# Designing a minibinder against RaiA

The starting design is an 88-residue helical minibinder that lies against the ribosome-associated translation inhibitor RaiA, from a Candidatus Woesearchaeota archaeon. All structures and binding outcomes here are computed, and none has been tested experimentally.

Target sequence: MAKEIPDQEIIQFIGLKELEPMEQETVQRLTTENYTKIKRDLKNITSLKVHVKTYKKEGEQKKFSLHVQAIYPGGTIESNRSHDFELPRAIHKAFNDIKEQIHHKLHTDTNREKAYE

Starting design: SKAKMEKFVRVMKMRLEEAKGNEEYFLILANLLRNVIKDLRRERKRKGKLSKDTMAYLRSLEAIYAKAVKVAMELFGVDLDAHLDANQ

Folding the sequences together gives this model.
């Protein structure tokens, strides 16, 4: 019996309560869209955590910081350097970072094993 | 603000309709909607009442959620409240 983890339970959001409802909707929608693509490349993901932090100084534009962690049987991939004053851009930066690491890791791991054996 | 509330109502209607083809996304959106409703109900209880605009907002969201409950059962065979309670 393989317990299927519903995608809803795989994706976990942290820090959403400090966001306005429309911002929460944006995070959830863009995360779900990117998760679909990541799931195709990174088989059997068991956890995708999306942590949104907001920074706001008095009288200034709010800034968003995204930390994304994907856990799968082969390890963990993280993005923790993505920030932007526009929330959609911060989200896209974080997920592009994840996608780049997935592709690089699979290619690099294969080459390293051959080179060291 | 009233404009932000009206926008969220409009967006949630549109996004839930779009999500009918994707059970996982539908449930994530429904959870967001339910949490906003719970926050408003908690505020109403704490303050004794909401402004007329906020009350109308709450009622609109409750109507959308009631439809989402029916859609979840009809399309996905999911008891929405039970499902969201289990994943809290």
């Amino acid at each position: 019996m393989a317990k299927e983890i519903p995608d809803q339970e795989i994706i976990q959001f942290i820090g959403l309560k400090e966001l306005e409802p429309m911002e929460q909707e944006t995070v959830q929608r863009l995360t779900t869209e990117n998760y679909t693509k990541i799931k195709r490349d990174l088989k059997n993901i068991t956890s995708l955590k999306v942590h949104v932090k907001t920074y706001k100084k008095e009288g200034e534009q709010k800034k968003f910081s995204l930390h994304v962690q994907a856990i799968y049987p082969g390890g963990t991939i993280e993005s923790n350097r993505s920030h932007d004053f526009e929330l959609p851009r911060a989200i896209h930066k974080a997920f592009n970072d994840i996608k780049e690491q997935i592709h690089h890791k699979l290619h690099t791991d294969t080459n390293r094993e051959k080179a060291y054996e | 603000s009233k404009a932000k509330m009206e926008k969220f109502v409009r967006v949630m209607k549109m996004r839930l309709e779009e999500a009918k083809g994707n059970e996982e996304y539908f449930l994530i959106l429904a959870n967001l909607l339910r949490n906003v409703i719970k926050d408003l109900r908690r505020e109403r209880k704490r303050k004794g009442k909401l402004s007329k605009d906020t009350m109308a907002y709450l009622r609109s969201l409750e109507a959308i959620y009631a439809k989402a409950v029916k859609v979840a059962m009809e399309l996905f065979g999911v008891d929405l409240d039970a499902h969201l309670d289990a994943n809290q």

On binder helix 1, K4 forms a salt bridge with target E20, F8 rests on target P21 and M22, and V11 meets target M22 and E25. Binder R15 pairs with target E25 while lying near the like-charged target R29.

On binder helix 2, E24 sits against the similarly acidic target D7. Binder Y25 covers target R29 and T32, I28 meets target Q28, L32 spans target Q24, E25 and Q28, and V36 touches target P21. On helix 4, binder H83 hydrogen-bonds to target Q8.

Every swap is in the binder, and each design is built from and compared with the best design so far.

## 1. A30->V + M73->E

Predicted binding is reduced, and the binder has no reliable placement. Neither A30 on helix 2 nor M73 on helix 3 had a steady target contact, so any effect is probably indirect, perhaps through the binder's own fold.

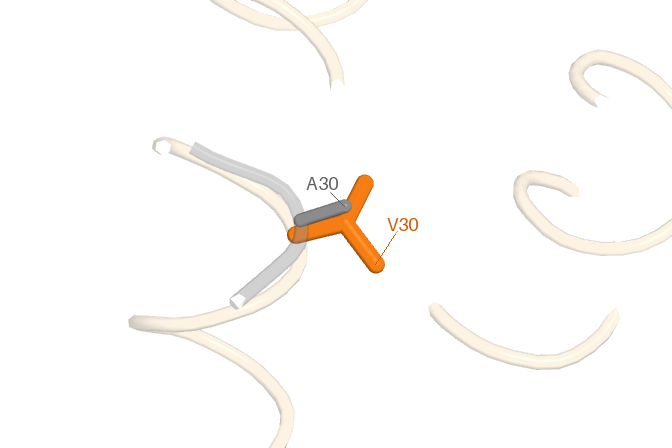
A30->V with no target residue near enough to draw; close-ups show old side chains in gray, new ones in orange and target residues in blue. In every panel, a dashed line is a polar contact in that particular model; a bond that most other predictions lack is treated as absent in the text.

## 2. E24->R + L32->F

This pair sharply reduces predicted binding. Arginine removes the like-charge pairing with target D7, while phenylalanine adds bulk where leucine met target Q24, E25 and Q28. No dependable pose emerges, and either swap could be responsible.

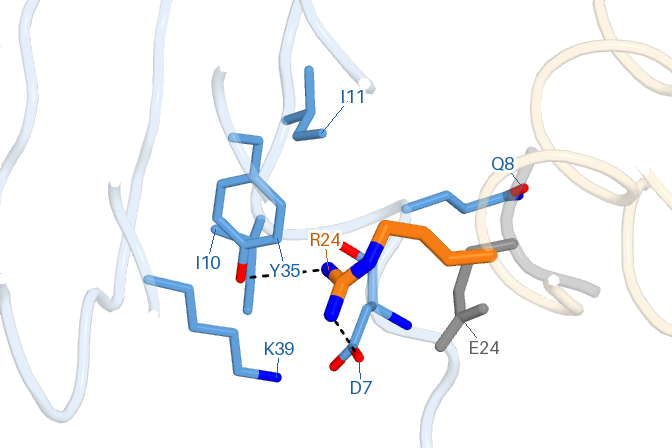
E24->R near target D7, Q8, I11 and Y35.

## 3. F8->I + E24->K

Predicted binding is greatly reduced, leaving the docking uncertain. Isoleucine takes away the ring over target P21 and M22, and lysine reverses the charge beside target D7. Any benefit from opposite charges is not enough to carry the pair.

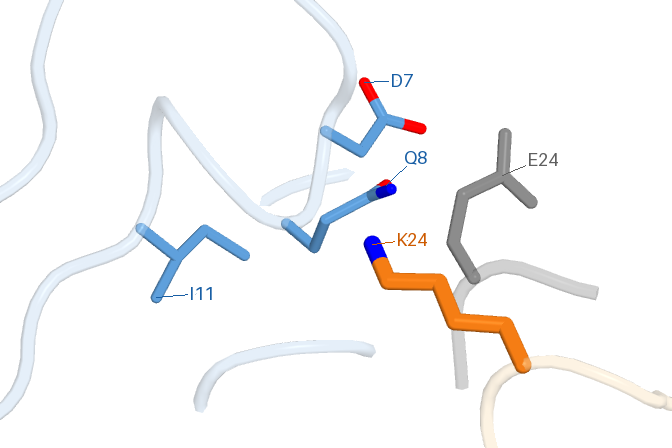
E24->K near target D7, Q8 and I11.

## 4. V36->A

Trimming this helix 2 side chain reduces predicted binding steeply, and no settled pose remains. Valine touched target P21, and alanine is probably too short to maintain that nonpolar contact.

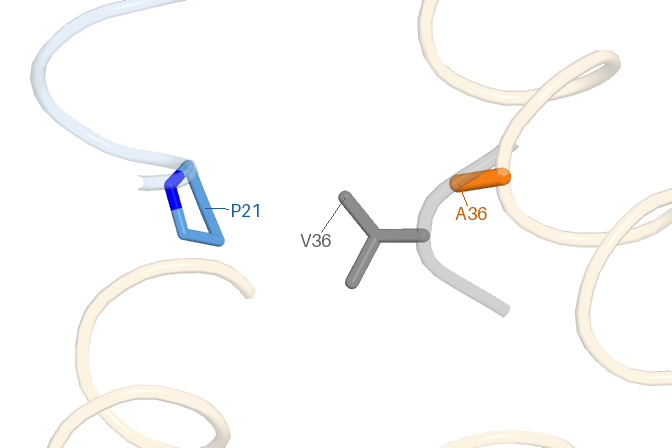
V36->A opposite target P21.

## 5. E23->K + R41->K

Predicted binding is greatly improved. Neither helix 2 position contacts the target steadily before or after, so the contacts do not explain the gain. The added positive charge might suit the acidic residues at the site, but that is conjecture, and the swaps are not tested separately. Both carry forward in the new best design so far.

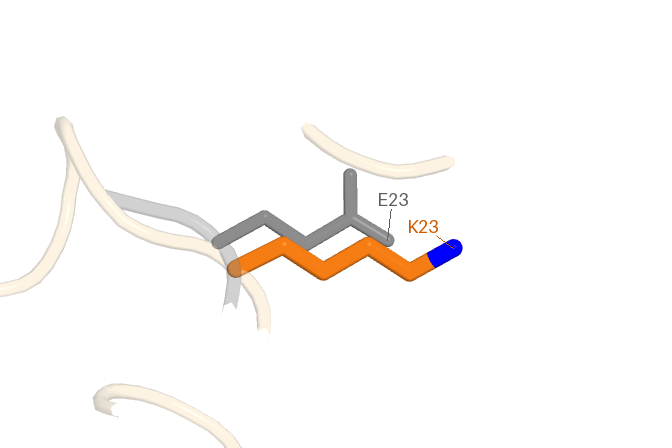
E23->K, with no target residue close enough to be drawn.

## 6. Y25->F

Removing the hydroxyl leaves predicted binding much reduced. Phenylalanine lies against target R29 and T32 just as tyrosine did, so the contacts offer no clear reason.

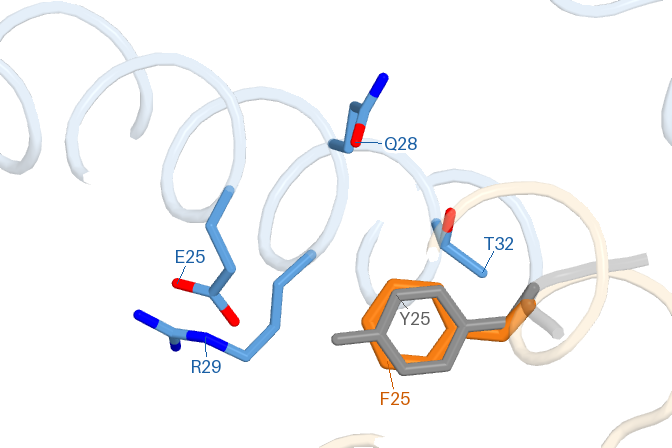
Y25->F among target E25, Q28, R29 and T32.

## 7. R15->Q + L27->V

The design shows a large reduction in predicted binding and cannot be placed with confidence. Neutral glutamine cannot keep arginine's salt bridge to target E25, whereas L27 only grazed target Q8. The lost charge is the likelier cause, though the pairing leaves this open.

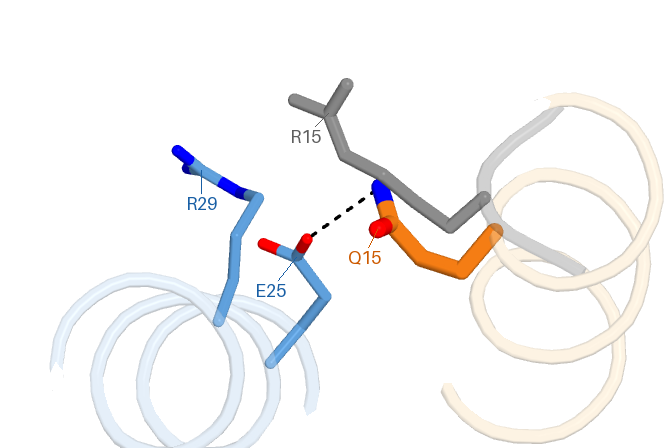
R15->Q beside target E25 and R29.

## 8. F8->M + I28->Q

Predicted binding is heavily reduced, with no trustworthy pose. A flexible chain replaces the ring on target P21 and M22, and a polar amide replaces the isoleucine that by now touches target F13 as well as Q28. Either could weaken the nonpolar packing.

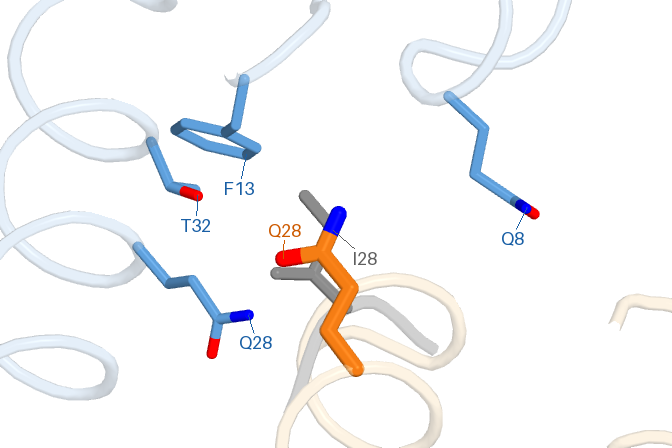
I28->Q near target Q8, F13, Q28 and T32.

## 9. E24->L

Leucine here improves predicted binding. Glutamate touched only target D7, with like charges close together, whereas leucine reaches target D7, Q8, T32 and Y35. Binder Y25 also gains a hydrogen bond to target E25. Relieving the repulsion while covering more surface probably accounts for the gain, and L24 joins the best design so far.

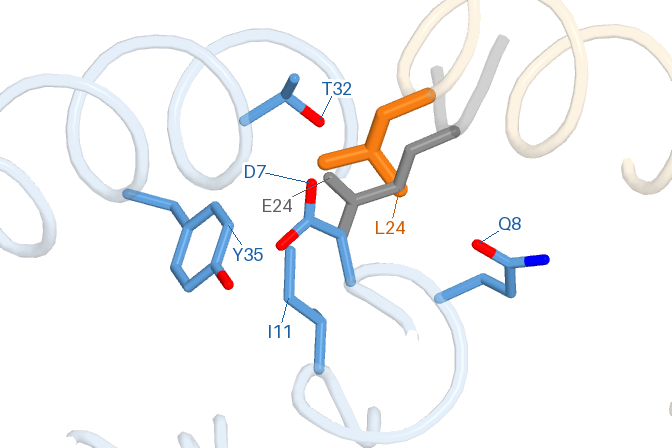
E24->L among target D7, Q8, I11, T32 and Y35.

## 10. K7->Y + F8->Y

With these swaps, predicted binding is strongly reduced and the pose becomes unreliable. Binder K7 only brushed target M22, while F8 lay against target P21 and M22. An added hydroxyl may suit that nonpolar patch poorly, or the new ring at position 7 may crowd it.

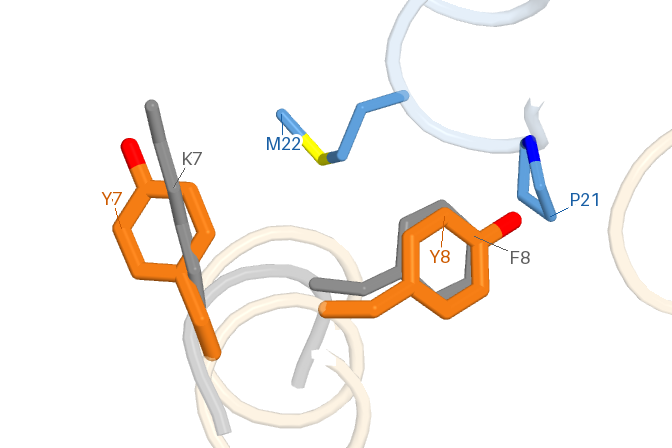
F8->Y + K7->Y beside target P21 and M22.

## 11. F8->L

Predicted binding is reduced. Leucine still meets target P21 and M22, but binder K4 loses its salt bridge to target E20. The smaller side chain may seat helix 1 a little differently.

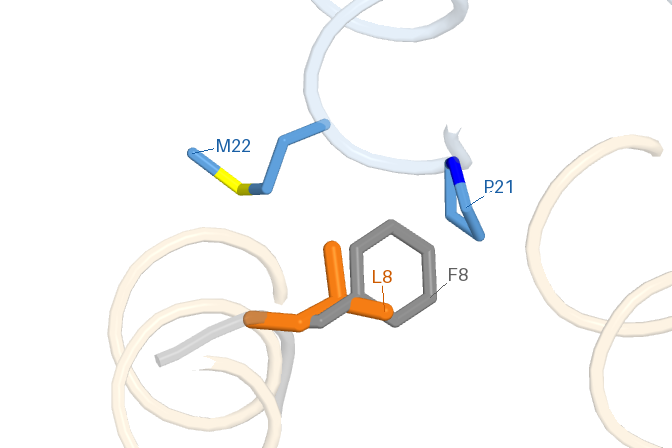
F8->L against target P21 and M22.

## 12. R15->K

Although the charge is kept, predicted binding is greatly reduced. Lysine loses the salt bridge to target E25 and the packing with target E25 and R29, yet stays near the positive charge of R29. Binder V11 also loses touch with target E25. Arginine's longer reach and broad guanidinium group appear to matter, which also fits the glutamine result in design 7.

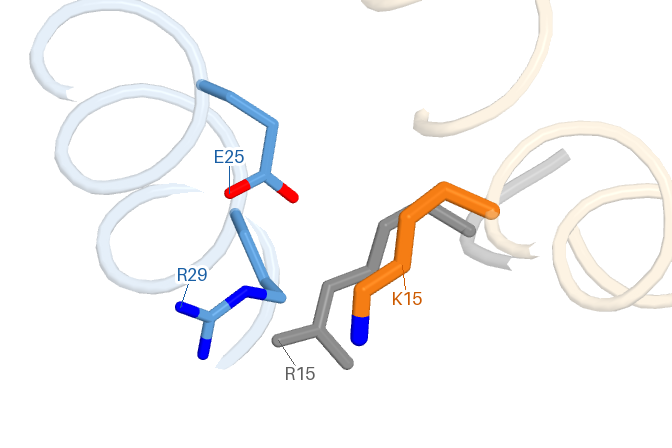
R15->K beside target E25 and R29.

## 13. F8->I

On its own, this swap reduces predicted binding. Isoleucine keeps the contacts with target P21 and M22, but binder V11 no longer reaches target E25. As with leucine, a contact elsewhere on helix 1 disappears, suggesting that phenylalanine's shape helps position the helix.

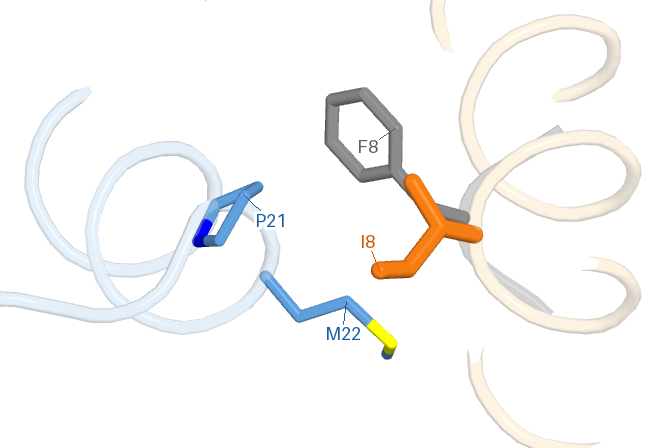
F8->I against target P21 and M22.

## 14. L24->K

A large reduction in predicted binding follows. Lysine retains only target D7, giving up target Q8, T32 and Y35, and forms no salt bridge. Together with the glutamate, arginine and lysine seen here earlier, this suggests that nonpolar coverage suits the site better than either charge.

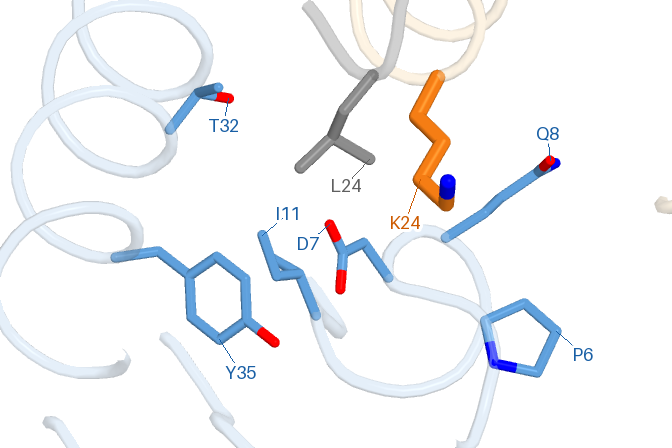
L24->K near target D7, Q8, T32 and Y35.

## 15. Y25->F + I28->L

Together these swaps improve predicted binding. Phenylalanine gives up the hydrogen bond to target E25, keeps target R29 and T32, and adds target Q28. Leucine meets target F13 and Q28, as isoleucine did.

Y25->F alone fared badly in design 6, so its effect may depend on its neighbors, now L24 and L28, or leucine may outweigh its cost. Neither swap can take the credit alone, and both enter the best design so far.

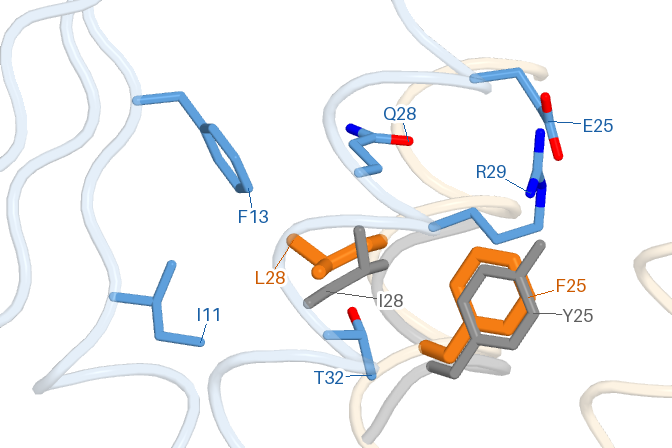
Y25->F + I28->L facing target F13, E25, Q28, R29 and T32.

## 16. L28->V + L32->I

Predicted binding is severely reduced, and no convincing pose is found. Binder L28 met target F13 and Q28, and L32 met target Q24 and E25. Both replacements branch next to the backbone, which may limit their reach and suit helix 2 less well.

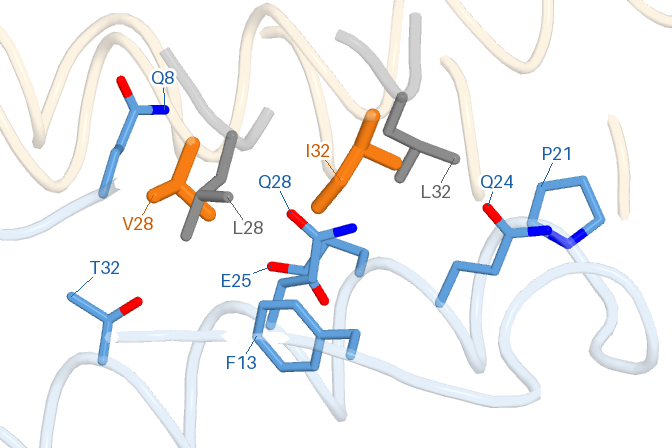
L32->I + L28->V near target F13, Q24, E25 and Q28.

## 17. L29->M + L32->F

These swaps greatly reduce predicted binding. Methionine settles against target Q28, which leucine barely reached, and phenylalanine adds target P21 and Q28 to Q24 and E25. However, binder F25 loses target Q28, and binder L28 trades target F13 and Q28 for T32. The added bulk seems to displace neighbors, so new contacts at the swapped positions need not mean a better interface.

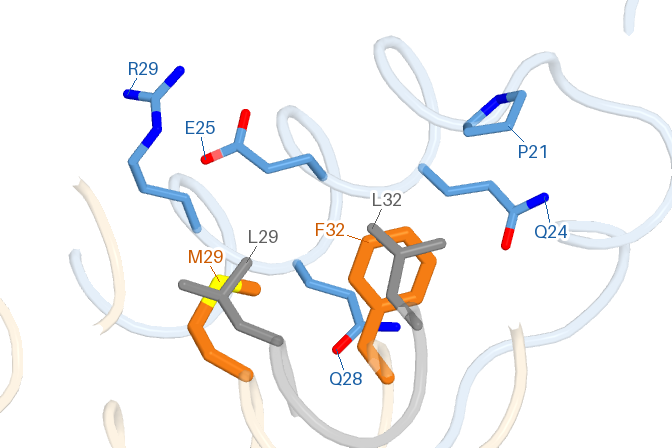
L32->F + L29->M near target P21, Q24, E25, Q28 and R29.

## The final design

Design 15 is the best overall, carrying E23->K + E24->L + Y25->F + I28->L + R41->K. Its predicted binding is greatly improved over the start, and its interface is modelled with confidence.

Final sequence: SKAKMEKFVRVMKMRLEEAKGNKLFFLLLANLLRNVIKDLKRERKRKGKLSKDTMAYLRSLEAIYAKAVKVAMELFGVDLDAHLDANQ

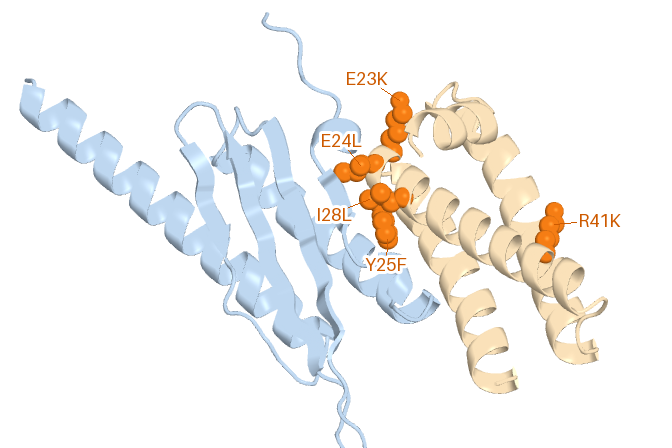
The final complex, with the target pale blue, the binder pale orange and side chains that differ from the start as orange spheres.

## What this target wants

The predictions favor a largely nonpolar face on binder helices 1 and 2, with one well-placed salt bridge. On helix 1, they favor phenylalanine at position 8 over target P21 and M22, and arginine at 15 against target E25. Binder V11 lies between them and is never varied.

On helix 2, they favor leucine at 24 across target D7, Q8, T32 and Y35. Binder F25 and L28 are favored as a pair, covering target F13, Q28, R29 and T32. Leucine at 32 meets target Q24 and E25, and valine at 36 meets target P21. Lysines at 23 and 41 are favored together, for reasons the contacts do not reveal.

The predictions disfavor charge at binder position 24, lysine at 15, smaller aliphatic side chains at 8 and alanine at 36. Polar or shorter residues at 28 and bulkier or β-branched ones at 32 also look risky, though each is seen only alongside another swap.